# Substitutions in an antibody Fv directed at replication factor A protein 3

A loop proline, contacted by both antibody chains, marks this site on replication factor A protein 3 from Russulaceae. Beside its loop lie strands bearing hydrophobic side chains, with acidic residues around them. All structures and effects described here come from computational prediction of the interface, not from measurement.

Target sequence: MSNEPVSPRVNAARLKDFIGASHPVRFTGKVLSFSNDETYVLMEASDGGKVKVLLPPPPQPHDVTATFVEVVGTVVDASTIKLLTCIDMGSKLDLAMVNQVIELTFDPEFKGRIF

Starting design: VH: QVQLQQSGAEVMKPGASVKISCKGTGYDITFDYTEWVKQRPGHGLERIGEIYPQTGKINYNEKFRGKATFTADKSSKTAYMQLSSLTSEDSAVYYCARHTVFSRPMDYWGQGTSVTVSS VL: DVLMTQTPLSLPVSLGDQASISCRSSQSVVDDNGNIRLEWYLQKPGQSPKLLIYKASKRYSGVPDRFSGSGSGTDFTLKISRVEAEDLGVYYCFQSTQSSPTFGGGTKLEIK

Predicted starting complex, target first:
């Protein structure tokens, strides 16, 4: 349980840093749409970048019930995450503040001292 | 394989309270919305409300506000519904069901819990 | 609250017949994103309800293609092209708009 790898919080610009990582990332954004074939949901990251979140295959129905979602998933490529789990963040979230916090965790001046 | 397991049947006296449990076999239902549904004998289905355990958000059908109380325990991975001040009108089968963050349809249902209120 | 009215209340059929069940809502069941929030559930005798159709016309996984849903606005229909014995039970429509999801009164599909 507590020995598991840390799941860093990322925005769209940081996804490329985790391609091929064995650990998941945490990604918070706004749900935009489902793909026509319902294989992924398109999301807007905290920095405004667009990210495809790959959904597990059937049997569950796929439709949107939330506005803001935190996704835990593995990075497939610079704009794609494979979903492991998610948390409904409700209808009101300040993505700009979320993005500022994320960028602090990657700032060399603060890395290792706070995070 | 997703299954919802509910607690067993209850025979209760008027004025008492009862607590029904709902637990996902093989997965943690506290990451999903838990819906509660009532079915009296000879009647149709009636939605009671839902809880989202991750945030504690609850939406009641107003008819059941004050009658039903939802809780969830993340450590035991169990959702609960408590019915208070029982009357004969509360005699019914109660179902739990779930839907996910990305999906509103109730795709998995519990087996139902029969509550009988007898005087 | 959105009132969901199903007709008929009881639908006697012979095996192999086509069956048609109506559901009418007192107001639109289209959410803010344009999705039709109408579902159909089947409750077979002695069983829990099971999801058949969502978004008015999409079949849930494992549901036979003899089931079809249609409609828009406030009027919705579930059709069964050839009724089989395993289709018998009570059919409920359900609207799942954001504030007050509600079931219809049910339609019992029964032999003759």
């Amino acid at each position: 349980m507590s020995n598991e790898p840390v799941s860093p919080r990322v925005n769209a610009a940081r996804l490329k840093d985790f391609i091929g990582a064995s650990h998941p990332v945490r990604f918070t954004g706004k749900v935009l749409s489902f793909s026509n074939d319902e294989t992924y949901v398109l999301m807007e990251a905290s920095d405004g970048g667009k990210v495809k979140v790959l959904l597990p295959p059937p049997p569950q129905p796929h439709d949107v019930t939330a506005t803001f979602v935190e996704v835990v998933g593995t990075v497939v490529d610079a704009s794609t995450i494979k979903l492991l789990t998610c948390i409904d963040m409700g209808s009101k979230l300040d993505l700009a503040m979320v993005n500022q916090v994320i960028e602090l965790t990657f700032d060399p001046e603060f890395k290792g001292r706070i995070f | 394989q997703v299954q919802l397991q509910q607690s067993g049947a209850e025979v209760m006296k008027p004025g008492a309270s009862v607590k029904i449990s709902c637990k996902g076999t093989g997965y943690d239902i506290t990451f999903d919305y838990t819906e509660w549904v009532k079915q009296r004998p000879g009647h149709g289905l009636e939605r009671i409300g839902e809880i989202y355990p991750q945030t504690g958000k609850i939406n009641y059908n107003e008819k059941f506000r004050g009658k039903a109380t939802f809780t969830a325990d993340k450590s035991s991975k169990t959702a609960y519904m408590q019915l208070s001040s029982l009357t004969s009108e509360d005699s019914a089968v109660y179902y739990c069901a779930r839907h996910t963050v990305f999906s509103r349809p109730m795709d998995y249902w519990g087996q139902g819990t029969s509550v009988t209120v007898s005087s | 609250d959105v009132l969901m009215t199903q007709t008929p209340l009881s639908l006697p059929v012979s095996l192999g017949d086509q069956a048609s069940i109506s559901c009418r809502s007192s107001q639109s069941v289209v959410d803010d994103n344009g999705n039709i929030r109408l579902e159909w559930y089947l409750q077979k005798p002695g069983q829990s309800p099971k999801l058949l159709i969502y978004k008015a016309s999409k079949r849930y996984s494992g549901v036979p293609d003899r089931f079809s849903g249609s409609g828009s606005g406030t009027d919705f229909t579930l059709k069964i092209s050839r009724v089989e014995a395993e289709d018998l039970g009570v059919y409920y429509c359900f609207q799942s708009t954001q504030s007050s999801p509600t079931f219809g009164g049910g339609t019992k599909l029964e032999i003759k």

Numbering runs sequentially along each chain. Each mutant is made from, and compared with, the best design so far, called the baseline.

## 1. Light-chain Tyr60→Ala

Light-chain Tyr60, in CDR-L2, lies against target Pro59, Gln60 and Pro61. Scoring of Tyr60→Ala places its predicted binding above the baseline, and the substitution is carried forward. Alanine makes no lasting target contact, so new interactions do not explain the gain. Removing the ring may let the target loop settle more comfortably.

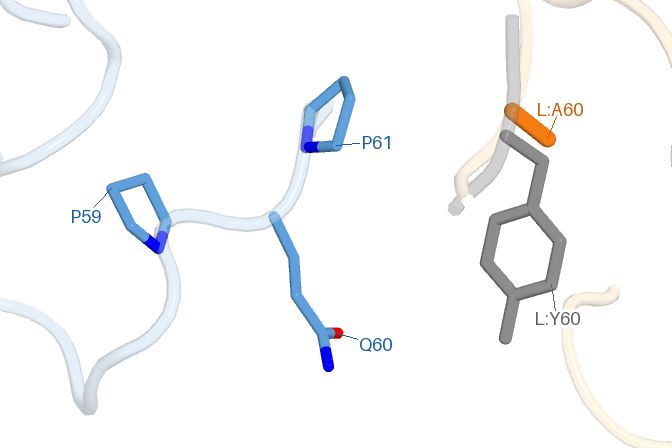
Light-chain Tyr60→Ala beside target Pro59, Gln60 and Pro61, with the old side chain gray, the new one orange and target residues blue. Throughout, dashed lines are the polar contacts of just the one model drawn; the discussion ignores those that don't recur across predictions.

## 2. Heavy-chain Pro105→Ala

Heavy-chain Pro105, in CDR-H3, only grazes target Asp63. Consider its replacement by alanine, which is predicted to improve binding greatly and joins the baseline.

Ala105 rests on target Pro61, and its heavy-chain neighbors gain contacts: Phe102 reaches target Val31, while Ser103 and the backbone of Arg104 hydrogen-bond to target Asp63. Proline restricts backbone geometry, so its removal probably lets CDR-H3 as a whole fit better.

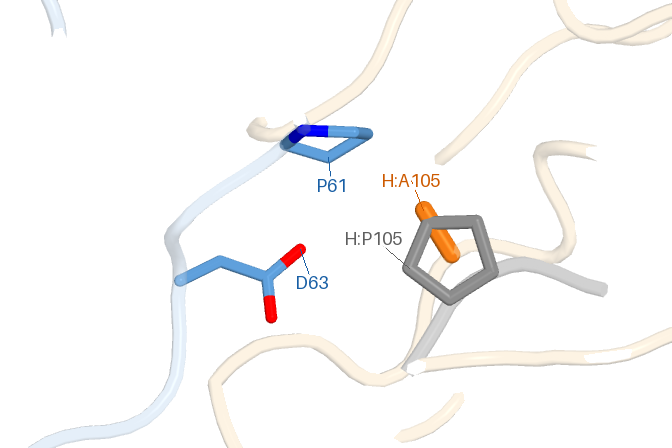
Heavy-chain Pro105→Ala with target Pro61 and Asp63.

## 3. Heavy-chain Phe102→Ile/light-chain Lys58→Thr

Heavy-chain Phe102, in CDR-H3, sits among target Val31, Phe34, Val41, His62, Val69 and Cys86, and forms backbone hydrogen bonds with Asp63 and Val64. Light-chain Lys58, in CDR-L2, makes a salt bridge with target Glu38 and a hydrogen bond to the Asn36 backbone.

Predicted affinity after both substitutions stands far below that of the baseline. The mutant has no reliable placement on the target. The smaller, β-branched isoleucine may fill the hydrophobic pocket poorly, although the two effects are not separated here.

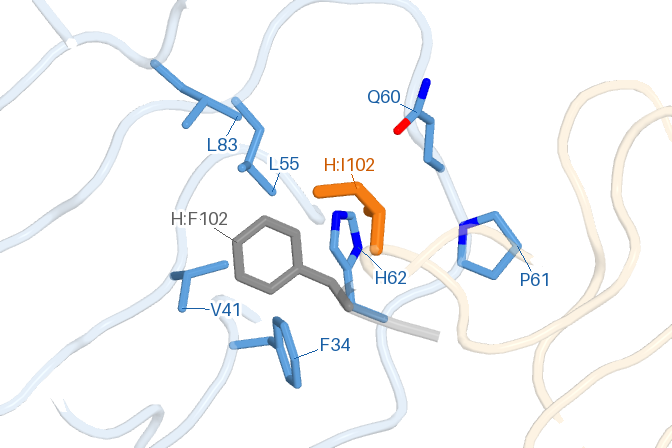
Heavy-chain Phe102→Ile, overlaid on the baseline pose, among target Phe34, Val41, Leu55, His62 and Leu83.

## 4. Heavy-chain Tyr52→Arg

Heavy-chain Tyr52, in CDR-H2, leans on target Asp88 and hydrogen-bonds to its backbone. Scoring of Tyr52→Arg puts its expected binding far below the baseline. The modelled complex becomes uncertain. Although arginine could in principle pair with aspartate, its flexible chain probably cannot reproduce the packing and hydrogen bond of the tyrosine.

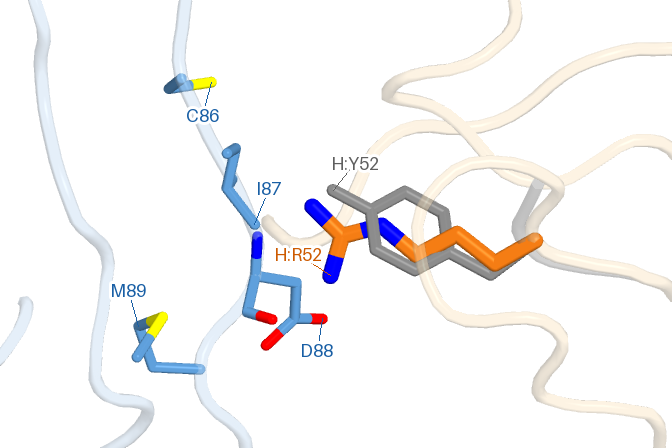
Heavy-chain Tyr52→Arg, overlaid on the baseline pose, near target Cys86, Ile87, Asp88 and Met89.

## 5. Heavy-chain Tyr52→Arg/Asp107→Ser

Heavy-chain Tyr52 engages target Asp88, while heavy-chain Asp107, in CDR-H3, rests on target Pro61. Consider Tyr52→Arg/Asp107→Ser, which is predicted to weaken binding relative to the baseline.

Arg52 finds no stable partner, and Ser107 only brushes target Gln60 and Pro61. Heavy-chain Tyr108 gains a hydrogen bond to target Gln60, and light-chain Tyr54 meets target Asp63. The loss is smaller than with Arg52 alone, suggesting that Ser107 permits a partly compensating adjustment.

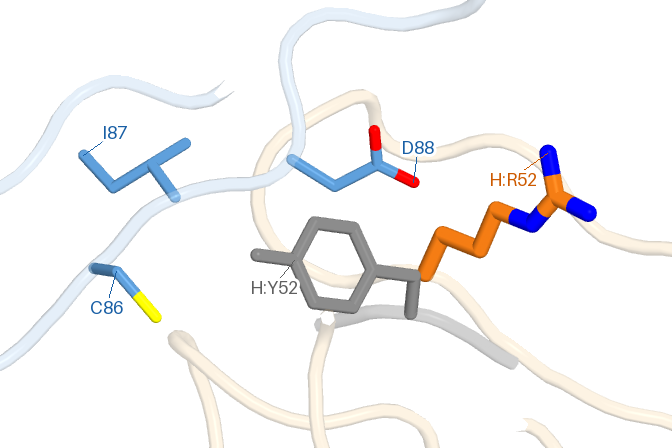
Heavy-chain Tyr52→Arg in the double mutant, with target Cys86, Ile87 and Asp88.

## 6. Heavy-chain Thr55→Ile

Heavy-chain Thr55, in CDR-H2, makes marginal contact with target Asp88. Computed affinity after Thr55→Ile stands below that of the baseline. Isoleucine merely skims target Ile87 and Asp88, and these contacts do not explain the decline. A hydrophobic group may be poorly suited to this edge of the interface.

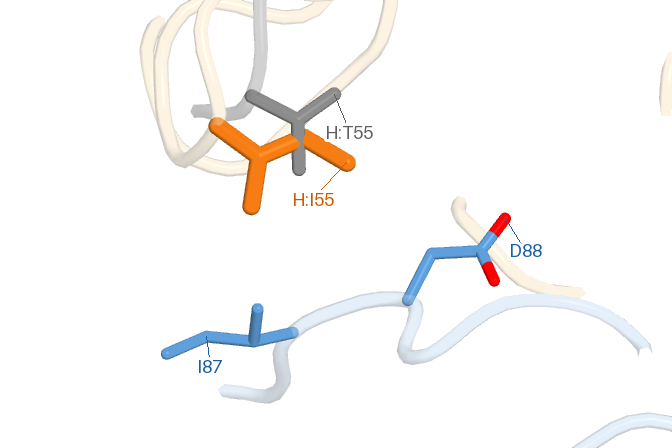
Heavy-chain Thr55→Ile beside target Ile87 and Asp88.

## 7. Heavy-chain Thr100→Gln/Ser103→Ala

In heavy-chain CDR-H3, Thr100 lightly touches target Gln60 and Pro61, while Ser103 sits against Pro61 and hydrogen-bonds to Asp63. Scoring of Thr100→Gln/Ser103→Ala places predicted binding far below the baseline. No dependable binding geometry emerges. Loss of the serine hydroxyl, crowding by the longer glutamine, or both could be responsible.

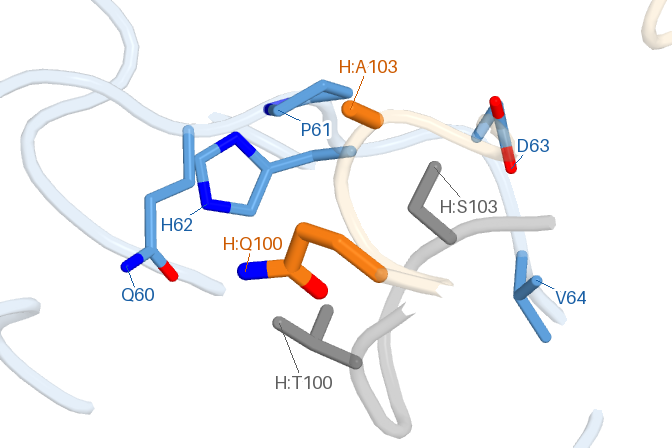
Heavy-chain Thr100→Gln/Ser103→Ala, overlaid on the baseline pose, along target Gln60 to Val64.

## 8. Light-chain Asn35→His

Light-chain Asn35, in CDR-L1, hydrogen-bonds to target Thr65. Consider histidine here, which is expected to bind less well than the baseline. His35 keeps only faint contact with target Asp63 and Thr65, and the hydrogen bond disappears. The bulkier ring probably cannot place a polar atom where the amide does.

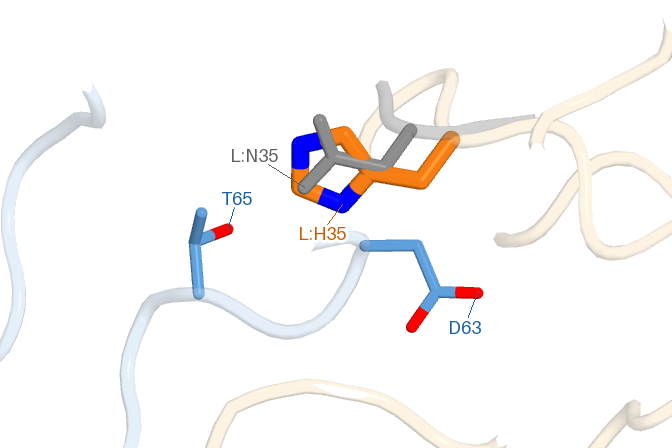
Light-chain Asn35→His with target Asp63 and Thr65.

## 9. Heavy-chain Arg104→Pro

Heavy-chain Arg104, in CDR-H3, hydrogen-bonds to target Asp63 through its backbone. Modelled affinity after Arg104→Pro stands far below that of the baseline. The antibody's position on the target is left unresolved. Proline lacks a backbone amide hydrogen and constrains the chain, so it plausibly both removes this bond and distorts the loop.

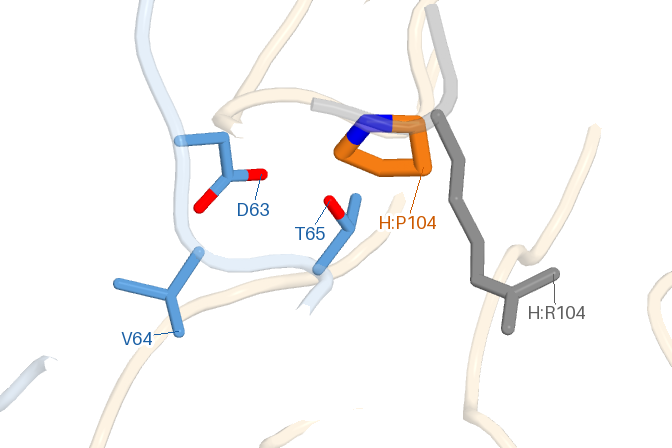
Heavy-chain Arg104→Pro near target Asp63, Val64 and Thr65.

## 10. Heavy-chain Phe102→Leu/Ser103→Tyr

Heavy-chain Phe102 occupies the pocket around target Phe34, and heavy-chain Ser103 contacts target Pro61 and Asp63. Scoring of Phe102→Leu/Ser103→Tyr puts expected binding far below the baseline. The predicted arrangement is too uncertain to assign contacts. Leucine may underfill the pocket and tyrosine may crowd the target loop, but neither substitution can be blamed individually.

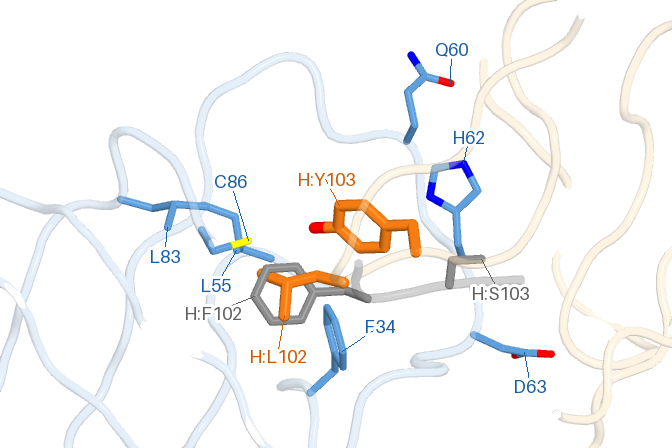
Heavy-chain Phe102→Leu/Ser103→Tyr with target Phe34, Leu55, His62, Asp63 and Cys86.

## 11. Light-chain Lys58→Gly

Light-chain Lys58 lies along target Glu38, forms a salt bridge with it and hydrogen-bonds to the Asn36 backbone. Consider Lys58→Gly, which is predicted to leave binding about the same and is not carried forward.

Glycine keeps no persistent target contact. The lysine's interactions thus seem to contribute little, as is common for solvent-exposed salt bridges. This also makes heavy-chain Phe102→Ile the likelier cause of the loss in mutant 3, although light-chain Thr58 is not tested alone.

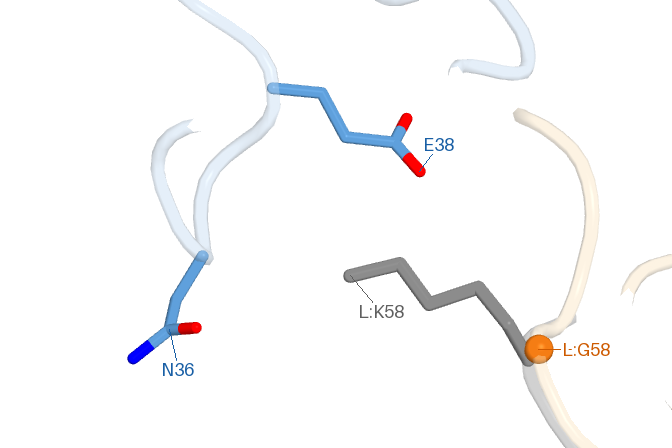
Light-chain Lys58→Gly beside target Asn36 and Glu38.

## 12. Heavy-chain Val101→Leu

Heavy-chain Val101, in CDR-H3, nestles against target Val69, Cys86 and Asp88. Predicted affinity after Val101→Leu stands far below that of the baseline.

Leucine keeps those partners, reaches target Ile87 and adds a backbone hydrogen bond with Ala66. Light-chain Leu51 and Ser61 also meet target Pro61 and Pro59, respectively. However, heavy-chain Phe102 loses target Val31, and the hydrogen bonds from heavy-chain Arg104 to target Asp63 and from light-chain Asn35 to target Thr65 vanish. The longer side chain apparently shifts the interface, exchanging valuable contacts for less useful ones.

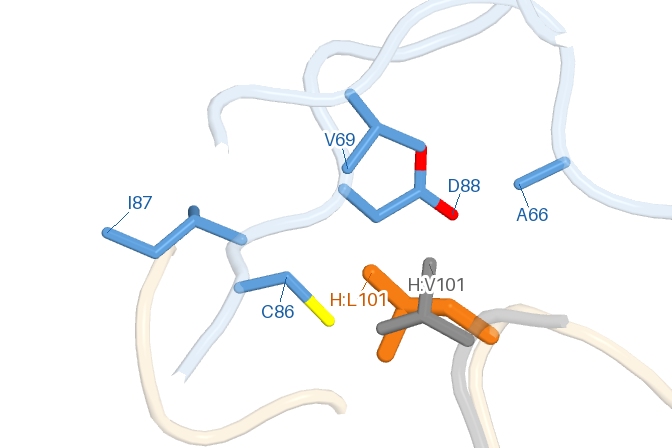
Heavy-chain Val101→Leu among target Ala66, Val69, Cys86, Ile87 and Asp88.

## 13. Light-chain Arg37→Leu

Light-chain Arg37, in CDR-L1, only brushes target Asp63 and Val64 in the baseline, though it forms a salt bridge with Asp63 in the starting design. Scoring of Arg37→Leu places computed binding far below the baseline. No well-defined complex results. The sparse baseline contacts do not account for so large an effect, but the positive charge may be needed to balance target Asp63.

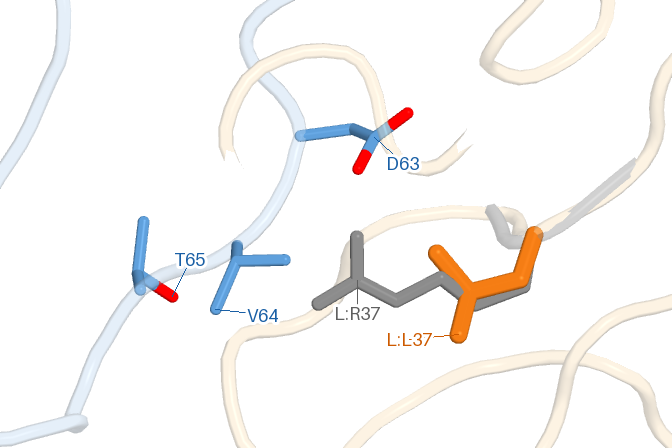
Light-chain Arg37→Leu, overlaid on the baseline pose, near target Asp63, Val64 and Thr65.

## 14. Heavy-chain Asp107→Gly/light-chain Tyr54→Val

Heavy-chain Asp107 and light-chain framework residue Tyr54 both press against target Pro61, and the tyrosine also hydrogen-bonds to target Glu38. Consider their replacement by glycine and valine, which is expected to weaken binding greatly relative to the baseline. The mutant cannot be positioned with confidence. Shrinking both side chains probably removes support for target Pro61, but the share of each is unknown.

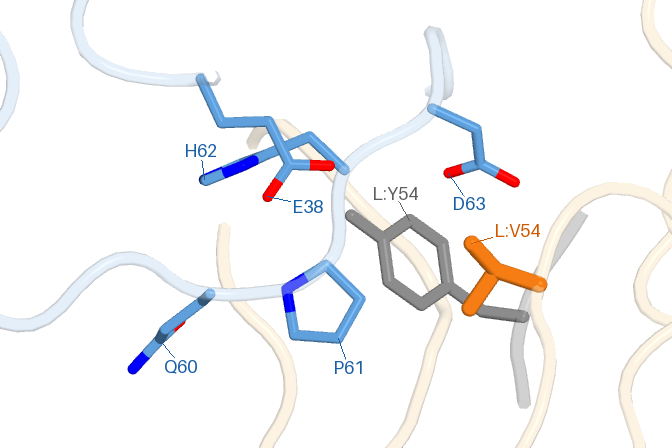
Light-chain Tyr54→Val with target Glu38 and Gln60 to Asp63.

## 15. Heavy-chain Ser103→Asp

Heavy-chain Ser103 touches target Pro61 and hydrogen-bonds to Asp63. Computed affinity after Ser103→Asp stands far below that of the baseline. The prediction yields no trustworthy interface. Aspartate replaces a hydrogen-bond donor with a negative charge, which probably repels target Asp63. Alanine and tyrosine here also accompany large losses, consistent with a preference for a small hydroxyl side chain, though each comes with another substitution.

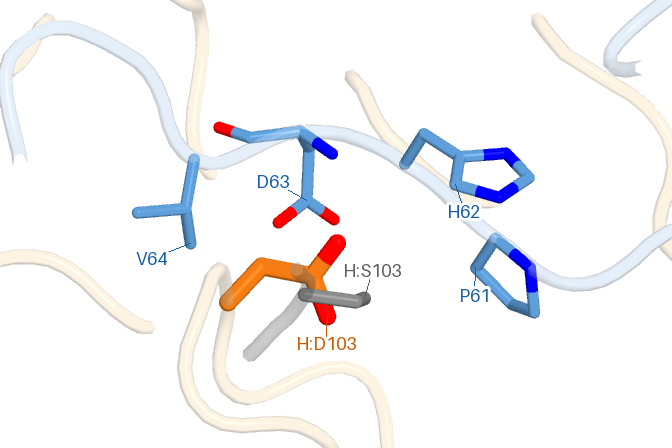
Heavy-chain Ser103→Asp, overlaid on the baseline pose, along target Pro61 to Val64.

## 16. Heavy-chain Phe31→Tyr/Arg104→Lys

Heavy-chain Phe31, in CDR-H1, grazes target Thr85 and Cys86, while the backbone of heavy-chain Arg104 hydrogen-bonds to target Asp63. Scoring of Phe31→Tyr/Arg104→Lys places predicted binding above the baseline, and both substitutions are kept.

Tyr31 packs against target Thr85, and Lys104 preserves the backbone bond to Asp63, which proline presumably cannot. Closer packing by the tyrosine is a plausible source of the gain, but neither substitution is tested alone.

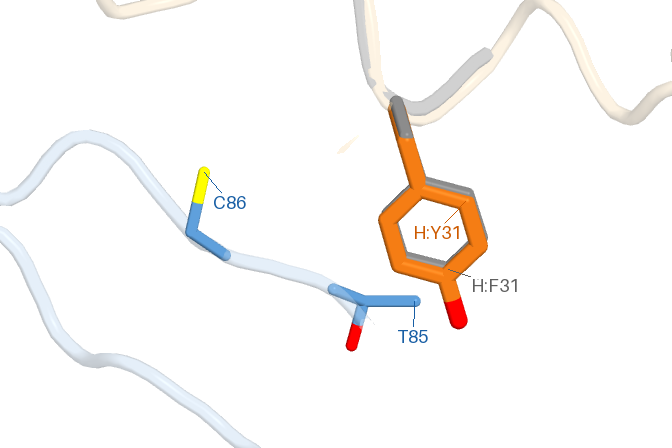
Heavy-chain Phe31→Tyr beside target Thr85 and Cys86.

## The resulting design

The best design combines light-chain Tyr60→Ala with heavy-chain Phe31→Tyr/Arg104→Lys/Pro105→Ala. Its predicted binding is far better than that of the starting design, and its interface is modelled with confidence.

Final design: VH: QVQLQQSGAEVMKPGASVKISCKGTGYDITYDYTEWVKQRPGHGLERIGEIYPQTGKINYNEKFRGKATFTADKSSKTAYMQLSSLTSEDSAVYYCARHTVFSKAMDYWGQGTSVTVSS VL: DVLMTQTPLSLPVSLGDQASISCRSSQSVVDDNGNIRLEWYLQKPGQSPKLLIYKASKRASGVPDRFSGSGSGTDFTLKISRVEAEDLGVYYCFQSTQSSPTFGGGTKLEIK

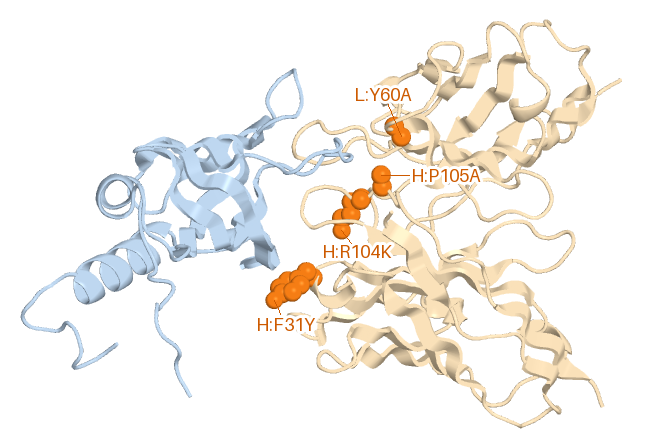
The whole final complex, with the target pale blue, the binder pale orange and side chains that differ from the start shown as orange spheres.

## What the target asks of a binder

The predictions favor an interface centered on heavy-chain CDR-H3. A compact valine at position 101 suits the surface at target Val69 and Cys86, while phenylalanine at 102 fills the pocket lined by target Val31, Phe34 and Val41. The case for that ring rests on its contacts and on double mutants. Target Asp63 is best met by a small hydrogen-bond donor at heavy-chain 103, a free backbone amide at heavy-chain 104 and a positive charge at light-chain 37. Alanine in place of proline at heavy-chain 105 gives the largest predicted gain, apparently by helping the loop fit.

Around this core, the predictions favor heavy-chain Tyr52 against target Asp88, light-chain Asn35 against target Thr65, and heavy-chain Asp107 together with light-chain Tyr54 around target Pro61. Heavy-chain Tyr31 and Lys104 are favored as a pair. Light-chain position 60 does better with alanine than with tyrosine, and the salt bridge from light-chain Lys58 appears dispensable.

The predictions disfavor proline at heavy-chain 104 or 105, added negative charge or lost positive charge beside target Asp63, extra bulk at heavy-chain 101, arginine at heavy-chain 52 and isoleucine at heavy-chain 55. New peripheral contacts are not expected to make up for disturbing the fit of CDR-H3.